Researcher: The target is the bacterial long-chain acyl-CoA thioesterase FadM: MKHVIQLTVRPYECDSYGHVNHAVYVNYLEHARMQFLHAVGFDYKGLIAAGFFTVIARLELAYRQPAYADDELTIETEAGEPRRVGGAFQQVIRRGEDVIAEATVHWCVVNAKGRPTRPPAGFDLRGLLK

The starting binder is: SLLAARGVRVKDPDYSVEVLLKFAAYSEAFLARLDAERIRRDVAAVLRAQNGSDDVPVTIRFRRLQ

This is the structural model for those sequences.
Amino acid sequence: MKHVIQLTVRPYECDSYGHVNHAVYVNYLEHARMQFLHAVGFDYKGLIAAGFFTVIARLELAYRQPAYADDELTIETEAGEPRRVGGAFQQVIRRGEDVIAEATVHWCVVNAKGRPTRPPAGFDLRGLLK
Amino acid sequence: SLLAARGVRVKDPDYSVEVLLKFAAYSEAFLARLDAERIRRDVAAVLRAQNGSDDVPVTIRFRRLQ
């Protein structure tokens, strides 16, 4: 499933040169992934309550062109095939047809001891492919 | 928030967050001249917050888009 959200860049998200701060894109990407999880019905709060967490293990992020205050951005999010303890998201940030940034986000589930682990029953990662 | 509810540290001694930041040539030249170390610090801070772990190692490499 490819999920799409929209946002408008706020002025305080930009640096003194008027460009969106580079780290703010990482926040945009997280927001879009959380909206993806909600859209596919993944019970992230239930996972947390069960003592399991997700962590980012690897991020590849390409900055293709800057975004500016008041830009209307779309963020496309798609889950790749899950692995035993994690998976990857492919994400694209656009302004209209222009690609602003692209990312691959590799994540895994960790248990309360902080070790990568399979998620508990009821949290089948294949549900992200719906 | 979900980040504040975490308190779990990843305990694998080899774990680090591996980050590859790629820049278009014109964009990389402009930004690298002015803010490269700030970009590293700010991205690492955001990733640590998202992972809920203040002390996870974050390795950040820069590359030019081809």

All structures and outcomes here are computed predictions, and real binding may differ.

Is V19T+F23I likely to strengthen binding? Binder Val19 rests on target Leu59, and binder Phe23 on target His22 and Tyr63.

Modeller: No, it is predicted to weaken binding greatly. The mutant cannot be placed reliably on the target. Added polarity and a lost ring may both hurt, but their effects can't be separated.

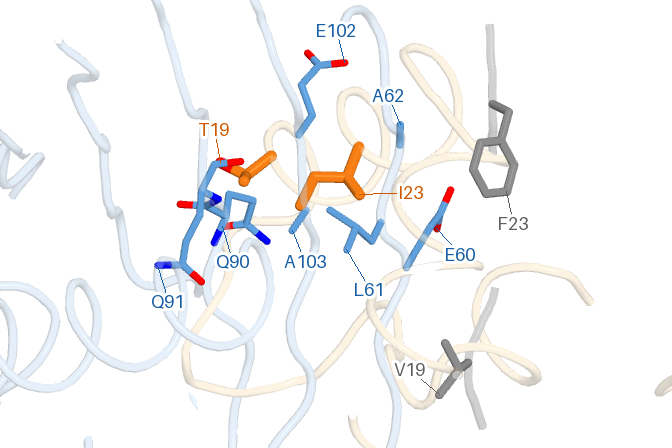
V19T+F23I laid onto the parent's pose near target Glu60, Leu61 and Ala62, with old side chains gray, new ones orange and target residues blue. Each close-up shows one of several predicted models, with close polar atoms joined by dashes; the description keeps to bonds found in a majority of the models.

Researcher: Binder Val17 only grazes target Ile56 and Ala57. After V17F, how does the mutant compare with the parent, the best design so far?

Modeller: It is predicted to bind far worse. The ring meets target Ile56, but binder Lys11 loses its backbone hydrogen bond to target Gly114. The bulk may displace the neighbouring binder loop.

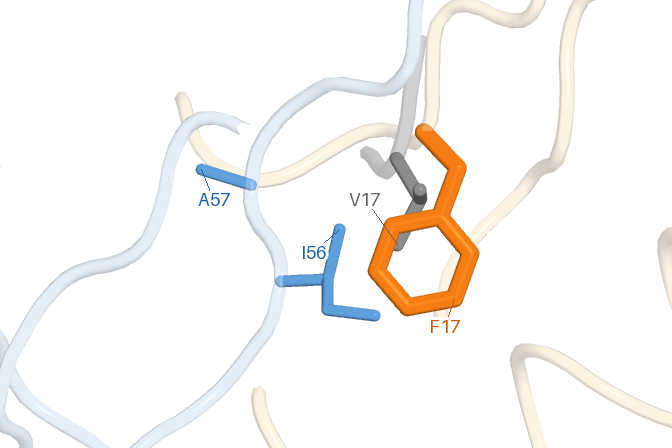
V17F beside target Ile56 and Ala57.

Researcher: Consider V8F+V17Y, which also changes binder Val8, a loop residue against target Phe53. Does it raise, lower or preserve binding?

Modeller: It lowers predicted binding sharply. Both rings find contacts, but binder Val10 leaves target Val55, and the bond to target Gly114 goes again. Crowding at binder position 17 is plausible, though V8F may contribute.

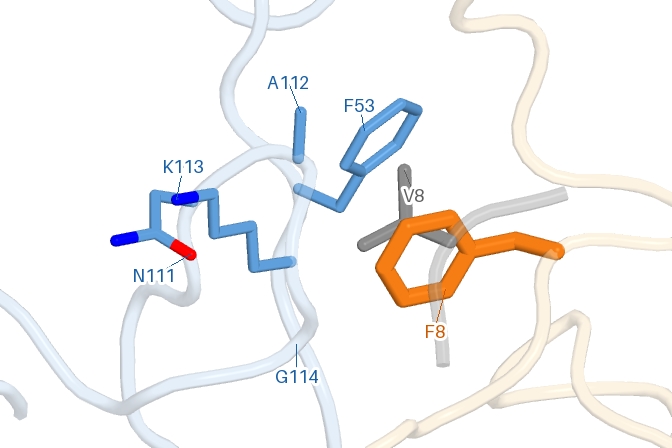
V8F near target Phe53, Lys113 and Gly114.

Researcher: Binder Leu21 lies against target Leu61 and Tyr63, while binder Asn51 touches target Val55 and hydrogen-bonds to the Ile56 backbone. Does L21W+N51V attach better?

Modeller: No, it is expected to attach much less well. Tryptophan trades target Leu61 for His22, valine cannot make asparagine's hydrogen bond, and the pairing between binder and target strands shifts. Either substitution could be responsible.

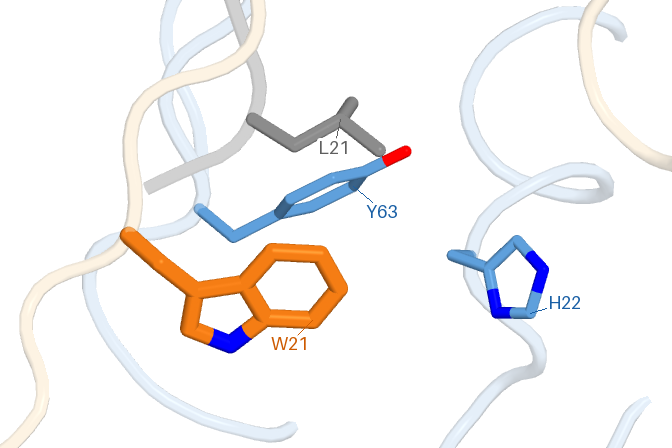
L21W by target His22 and Tyr63, with the parent laid onto the new pose.

Researcher: Binder Leu47, in the third helix, nestles against target Val26, Ile56 and Leu59. Is L47Y better, worse or equivalent?

Modeller: A far worse binder, by prediction. Tyrosine hydrogen-bonds to the backbone of target Ile56 but gives up Val26 and Leu59. This nonpolar patch probably fits leucine better than a long, polar-tipped ring.

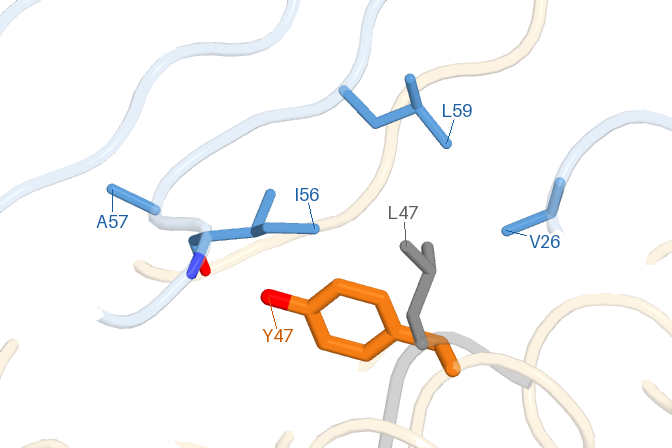
L47Y among target Val26, Ile56 and Leu59.

Researcher: Does L21P+Q50F hold on as well as the parent? Besides the strand leucine, it replaces binder Gln50, which bonds to the backbone of target Val26 and touches Glu30.

Modeller: No, its predicted hold is far weaker, and no dependable bound arrangement emerges. Proline lacks a backbone NH and may distort the binder strand, though its effect isn't isolated.

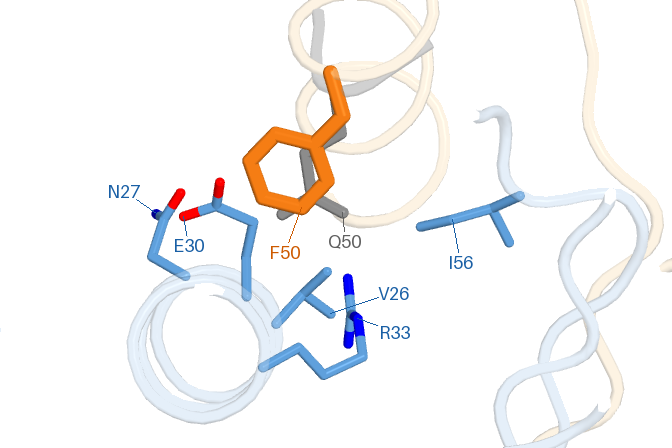
Q50F near target Val26, Asn27 and Glu30.

Researcher: Is L21A, shortening the side chain on target Leu61 and Tyr63, likely to strengthen binding?

Modeller: No, it is predicted to weaken it. Alanine hardly reaches either residue, so it probably buries less nonpolar surface.

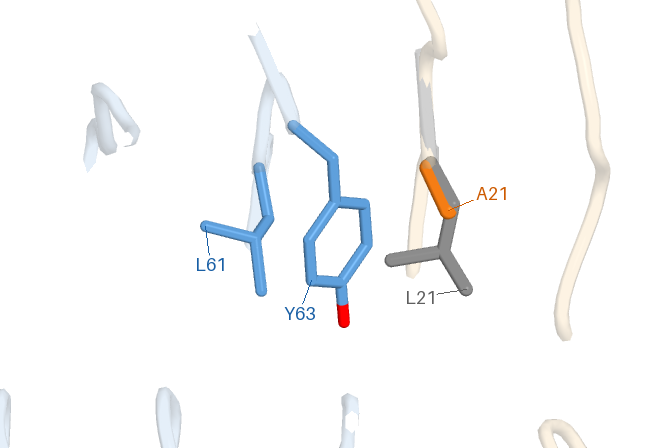
L21A beside target Leu61 and Tyr63.

Researcher: How does L47W, replacing the leucine on target Val26, Ile56 and Leu59, compare with the parent?

Modeller: Its modelled binding is far worse. Tryptophan keeps target Ile56 and Leu59 but loses Val26, and binder Asn51 comes off target Val55. Like tyrosine, it seems too bulky here.

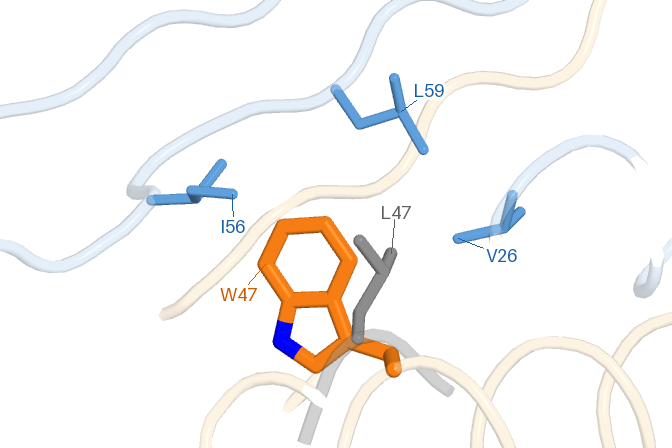
L47W among target Val26, Ile56 and Leu59.

Researcher: Consider L21W alone, at the leucine touching target Leu61 and Tyr63. What happens to binding?

Modeller: Predicted binding falls steeply. The ring again swaps target Leu61 for His22, and binder Glu18 loses its backbone bond to target Ala57. With alanine apparently too small and tryptophan too large, binder position 21 seems to need a medium side chain.

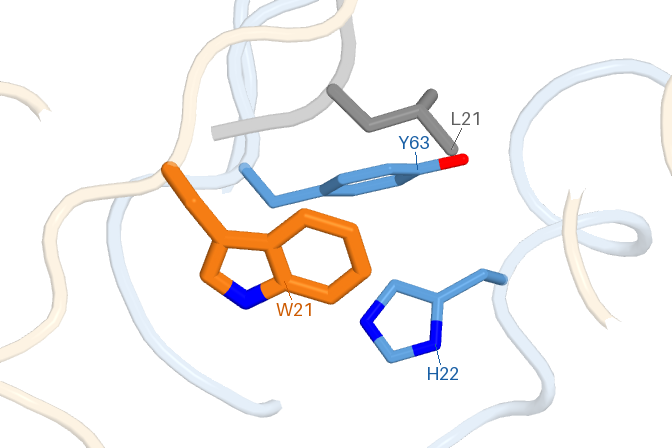
L21W near target His22 and Tyr63, with the parent laid onto the new pose.

Researcher: Binder Glu18 pairs its backbone with target Ala57 and Leu59 and leans on Arg58. Does E18K attach better?

Modeller: Yes, it is predicted to attach better, and becomes the parent. The backbone bonds stay, while the contact with target Arg58 goes, as does binder Val10's with target Val55. The contacts don't explain the gain.

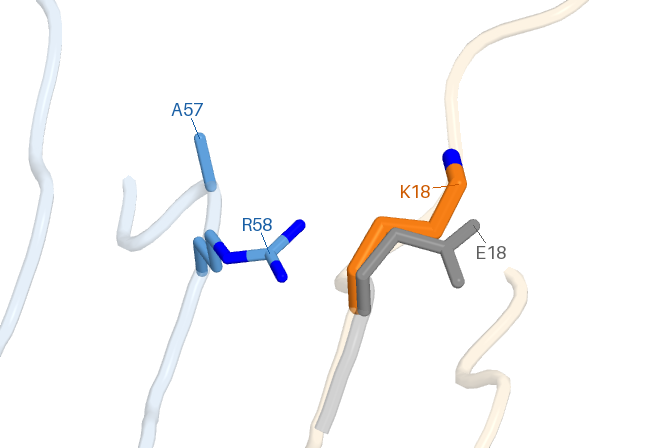
E18K beside target Ala57 and Arg58.

Researcher: Evaluate K18D+K22D. Binder Lys18 makes those backbone bonds, and binder Lys22 pairs likewise with target Leu61 and Tyr63 while touching Ala62.

Modeller: A better binder in the prediction, so both substitutions carry forward. The aspartates keep those contacts. Binder Tyr26 gains a hydrogen bond to target His22, although binder Ala24 loses one to target Tyr63. Negative charge may suit a target stretch bearing Arg58 and Arg64, but the gain with E18K argues against a simple charge rule, and neither aspartate can be credited alone.

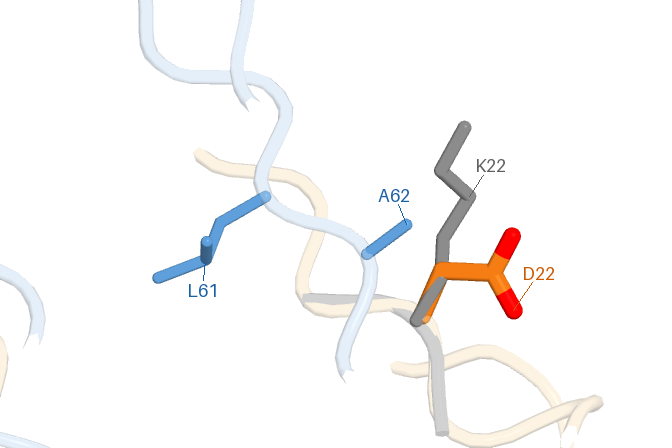
K22D beside target Leu61 and Ala62.

Researcher: Binder Tyr26 now contacts target His22 and Tyr63 through Pro66, and binder Gln50 hydrogen-bonds to target Val26 and Asn27. Does Y26E+Q50M hold on as well?

Modeller: No, it is expected to hold less well. Glutamate only skims that stretch, and methionine touches target Val26 and Glu30 without hydrogen bonding. Either loss could matter.

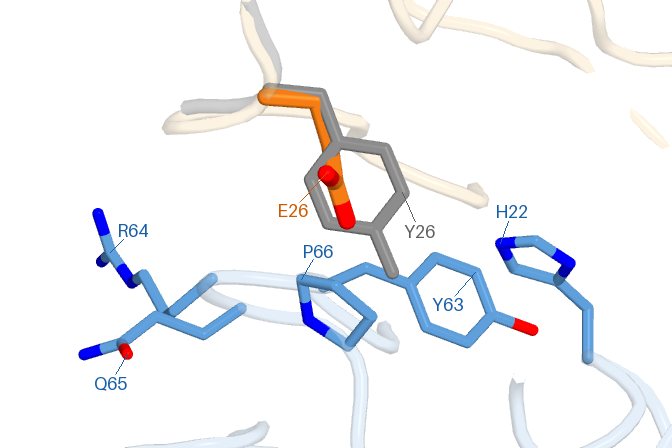
Y26E near target His22 and Tyr63 through Pro66.

Researcher: Is Y26W, keeping a ring on that same target patch, likely to strengthen binding?

Modeller: No, predicted binding is much weaker. Tryptophan still covers target Tyr63 through Pro66 and bonds to the Tyr63 backbone, but loses His22. Glutamate loses it too, suggesting that tyrosine's shape and hydroxyl suit this site.

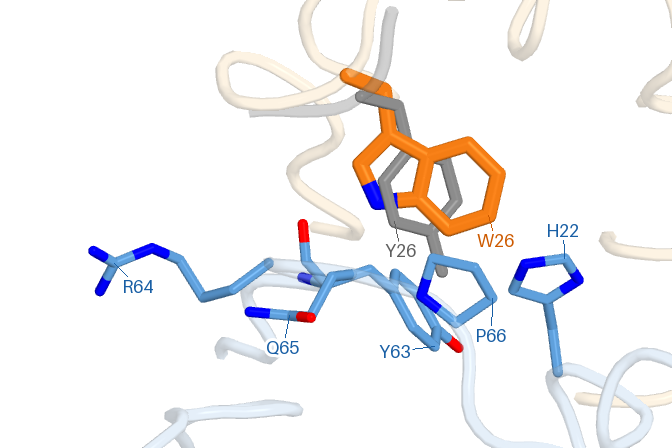
Y26W near target His22 and Tyr63 through Pro66.

Researcher: In the binder loop, Val10 now touches target Phe53, and Asp12 brushes target Lys113. How does V10I+D12N compare with the parent?

Modeller: It is predicted to bind better and becomes the parent. Both positions keep their contacts, while binder Pro13 reaches target Gly114 and binder Asp14 forms a salt bridge with target Arg115. Together the substitutions may seat the loop better.

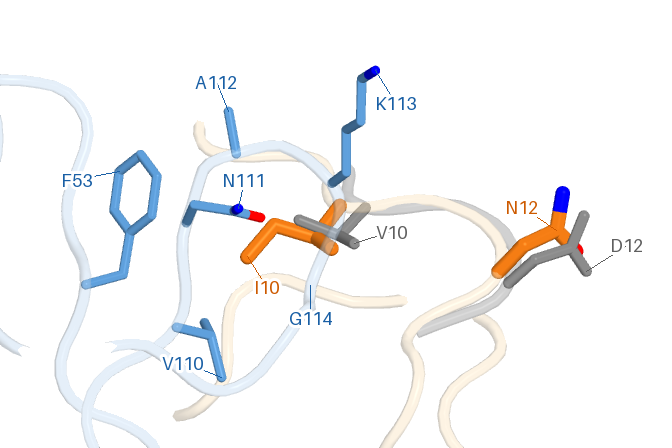
V10I+D12N near target Phe53, Lys113 and Gly114.

Researcher: Consider D18Q, where the aspartate's backbone pairs with target Ala57 and Leu59. Does it raise, lower or preserve binding?

Modeller: It preserves predicted binding, and the parent stays. Glutamine makes the same bonds, which need only its backbone.

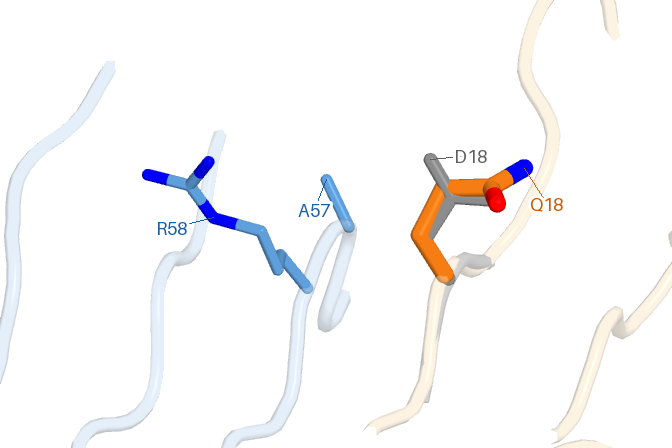
D18Q beside target Ala57 and Arg58.

Researcher: Binder Phe30 rests on target His19 and Pro66, and binder Asp42 scarcely reaches target Asn21 and Ala23. Does F30D+D42E attach better?

Modeller: No, it is predicted to attach about as before, so neither is kept. Aspartate retains only target Pro66, and glutamate hydrogen-bonds to target Asn21. The changes may be minor or may cancel.

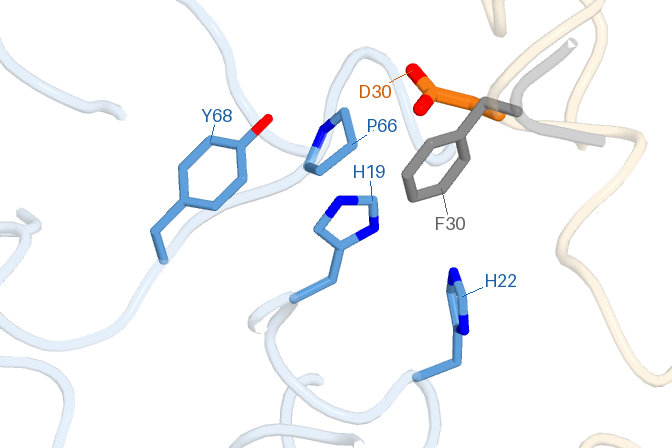
F30D near target His19, His22 and Pro66.

Researcher: Evaluate R6Q+D14A. Binder Arg6 touches target Ile48 and the like-charged Lys45, while binder Asp14 has the salt bridge to target Arg115.

Modeller: Equivalent in predicted binding, leaving the parent unchanged. Glutamine just brushes target Ile48. Alanine loses the bridge but still touches target Arg115 and keeps a backbone bond to Gly114. Reduced repulsion might offset the losses.

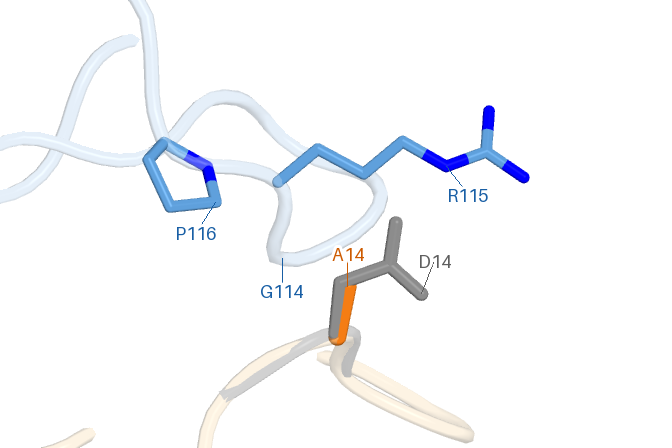
D14A beside target Gly114, Arg115 and Pro116.

Researcher: With D42E alone, lengthening the aspartate near target Asn21 and Ala23, does the binder hold on as well?

Modeller: Yes, just as well by prediction, and the parent stays. The hydrogen bond to target Asn21 forms without evident benefit, which suggests F30D also costs little.

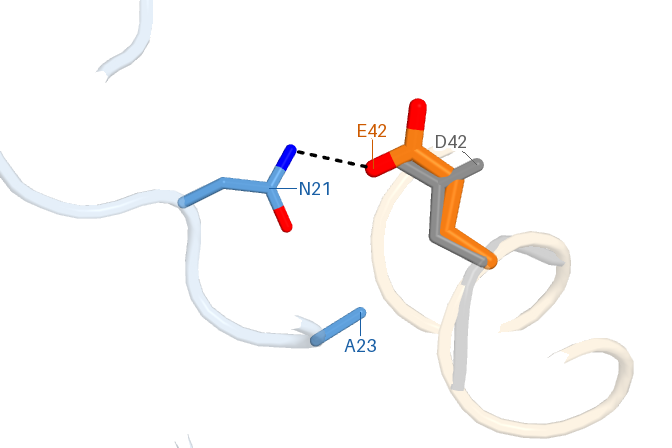
D42E beside target Asn21 and Ala23.

Researcher: Which design is best overall?

Modeller: The one carrying V10I+D12N+E18D+K22D, predicted to bind far better than the start: SLLAARGVRIKNPDYSVDVLLDFAAYSEAFLARLDAERIRRDVAAVLRAQNGSDDVPVTIRFRRLQ

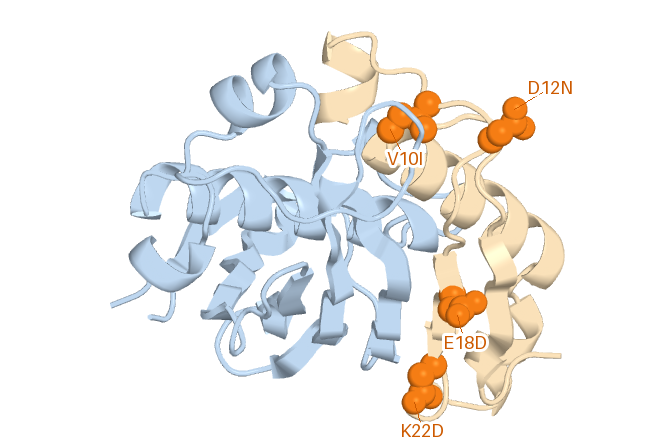
The final complex, with the target pale blue, the binder pale orange and side chains that differ from the start as orange spheres.

Researcher: What does this target want from a binder?

Modeller: The predictions favor a binder strand, residues 18 to 22, whose backbone pairs with target Ala57 through Tyr63. They favor medium nonpolar side chains at binder Leu21, against target Leu61 and Tyr63, and binder Leu47, against target Val26, Ile56 and Leu59. Binder position 17 does best small, and position 26 as tyrosine reaching target His22.

Binder Val19 and Phe23 supply packing, and Gln50 and Asn51 hydrogen bonds. They seem worth keeping, though the evidence comes only from paired substitutions. That caveat also applies to the favored binder pairs, Ile10 with Asn12 and Asp18 with Asp22. Binder positions 18 and 42 tolerate some polar changes, and 6, 14 and 30 appear forgiving.

The predictions disfavor aromatic bulk at binder positions 17, 21 and 47, alanine at 21, tryptophan at 26, and probably proline within the pairing strand.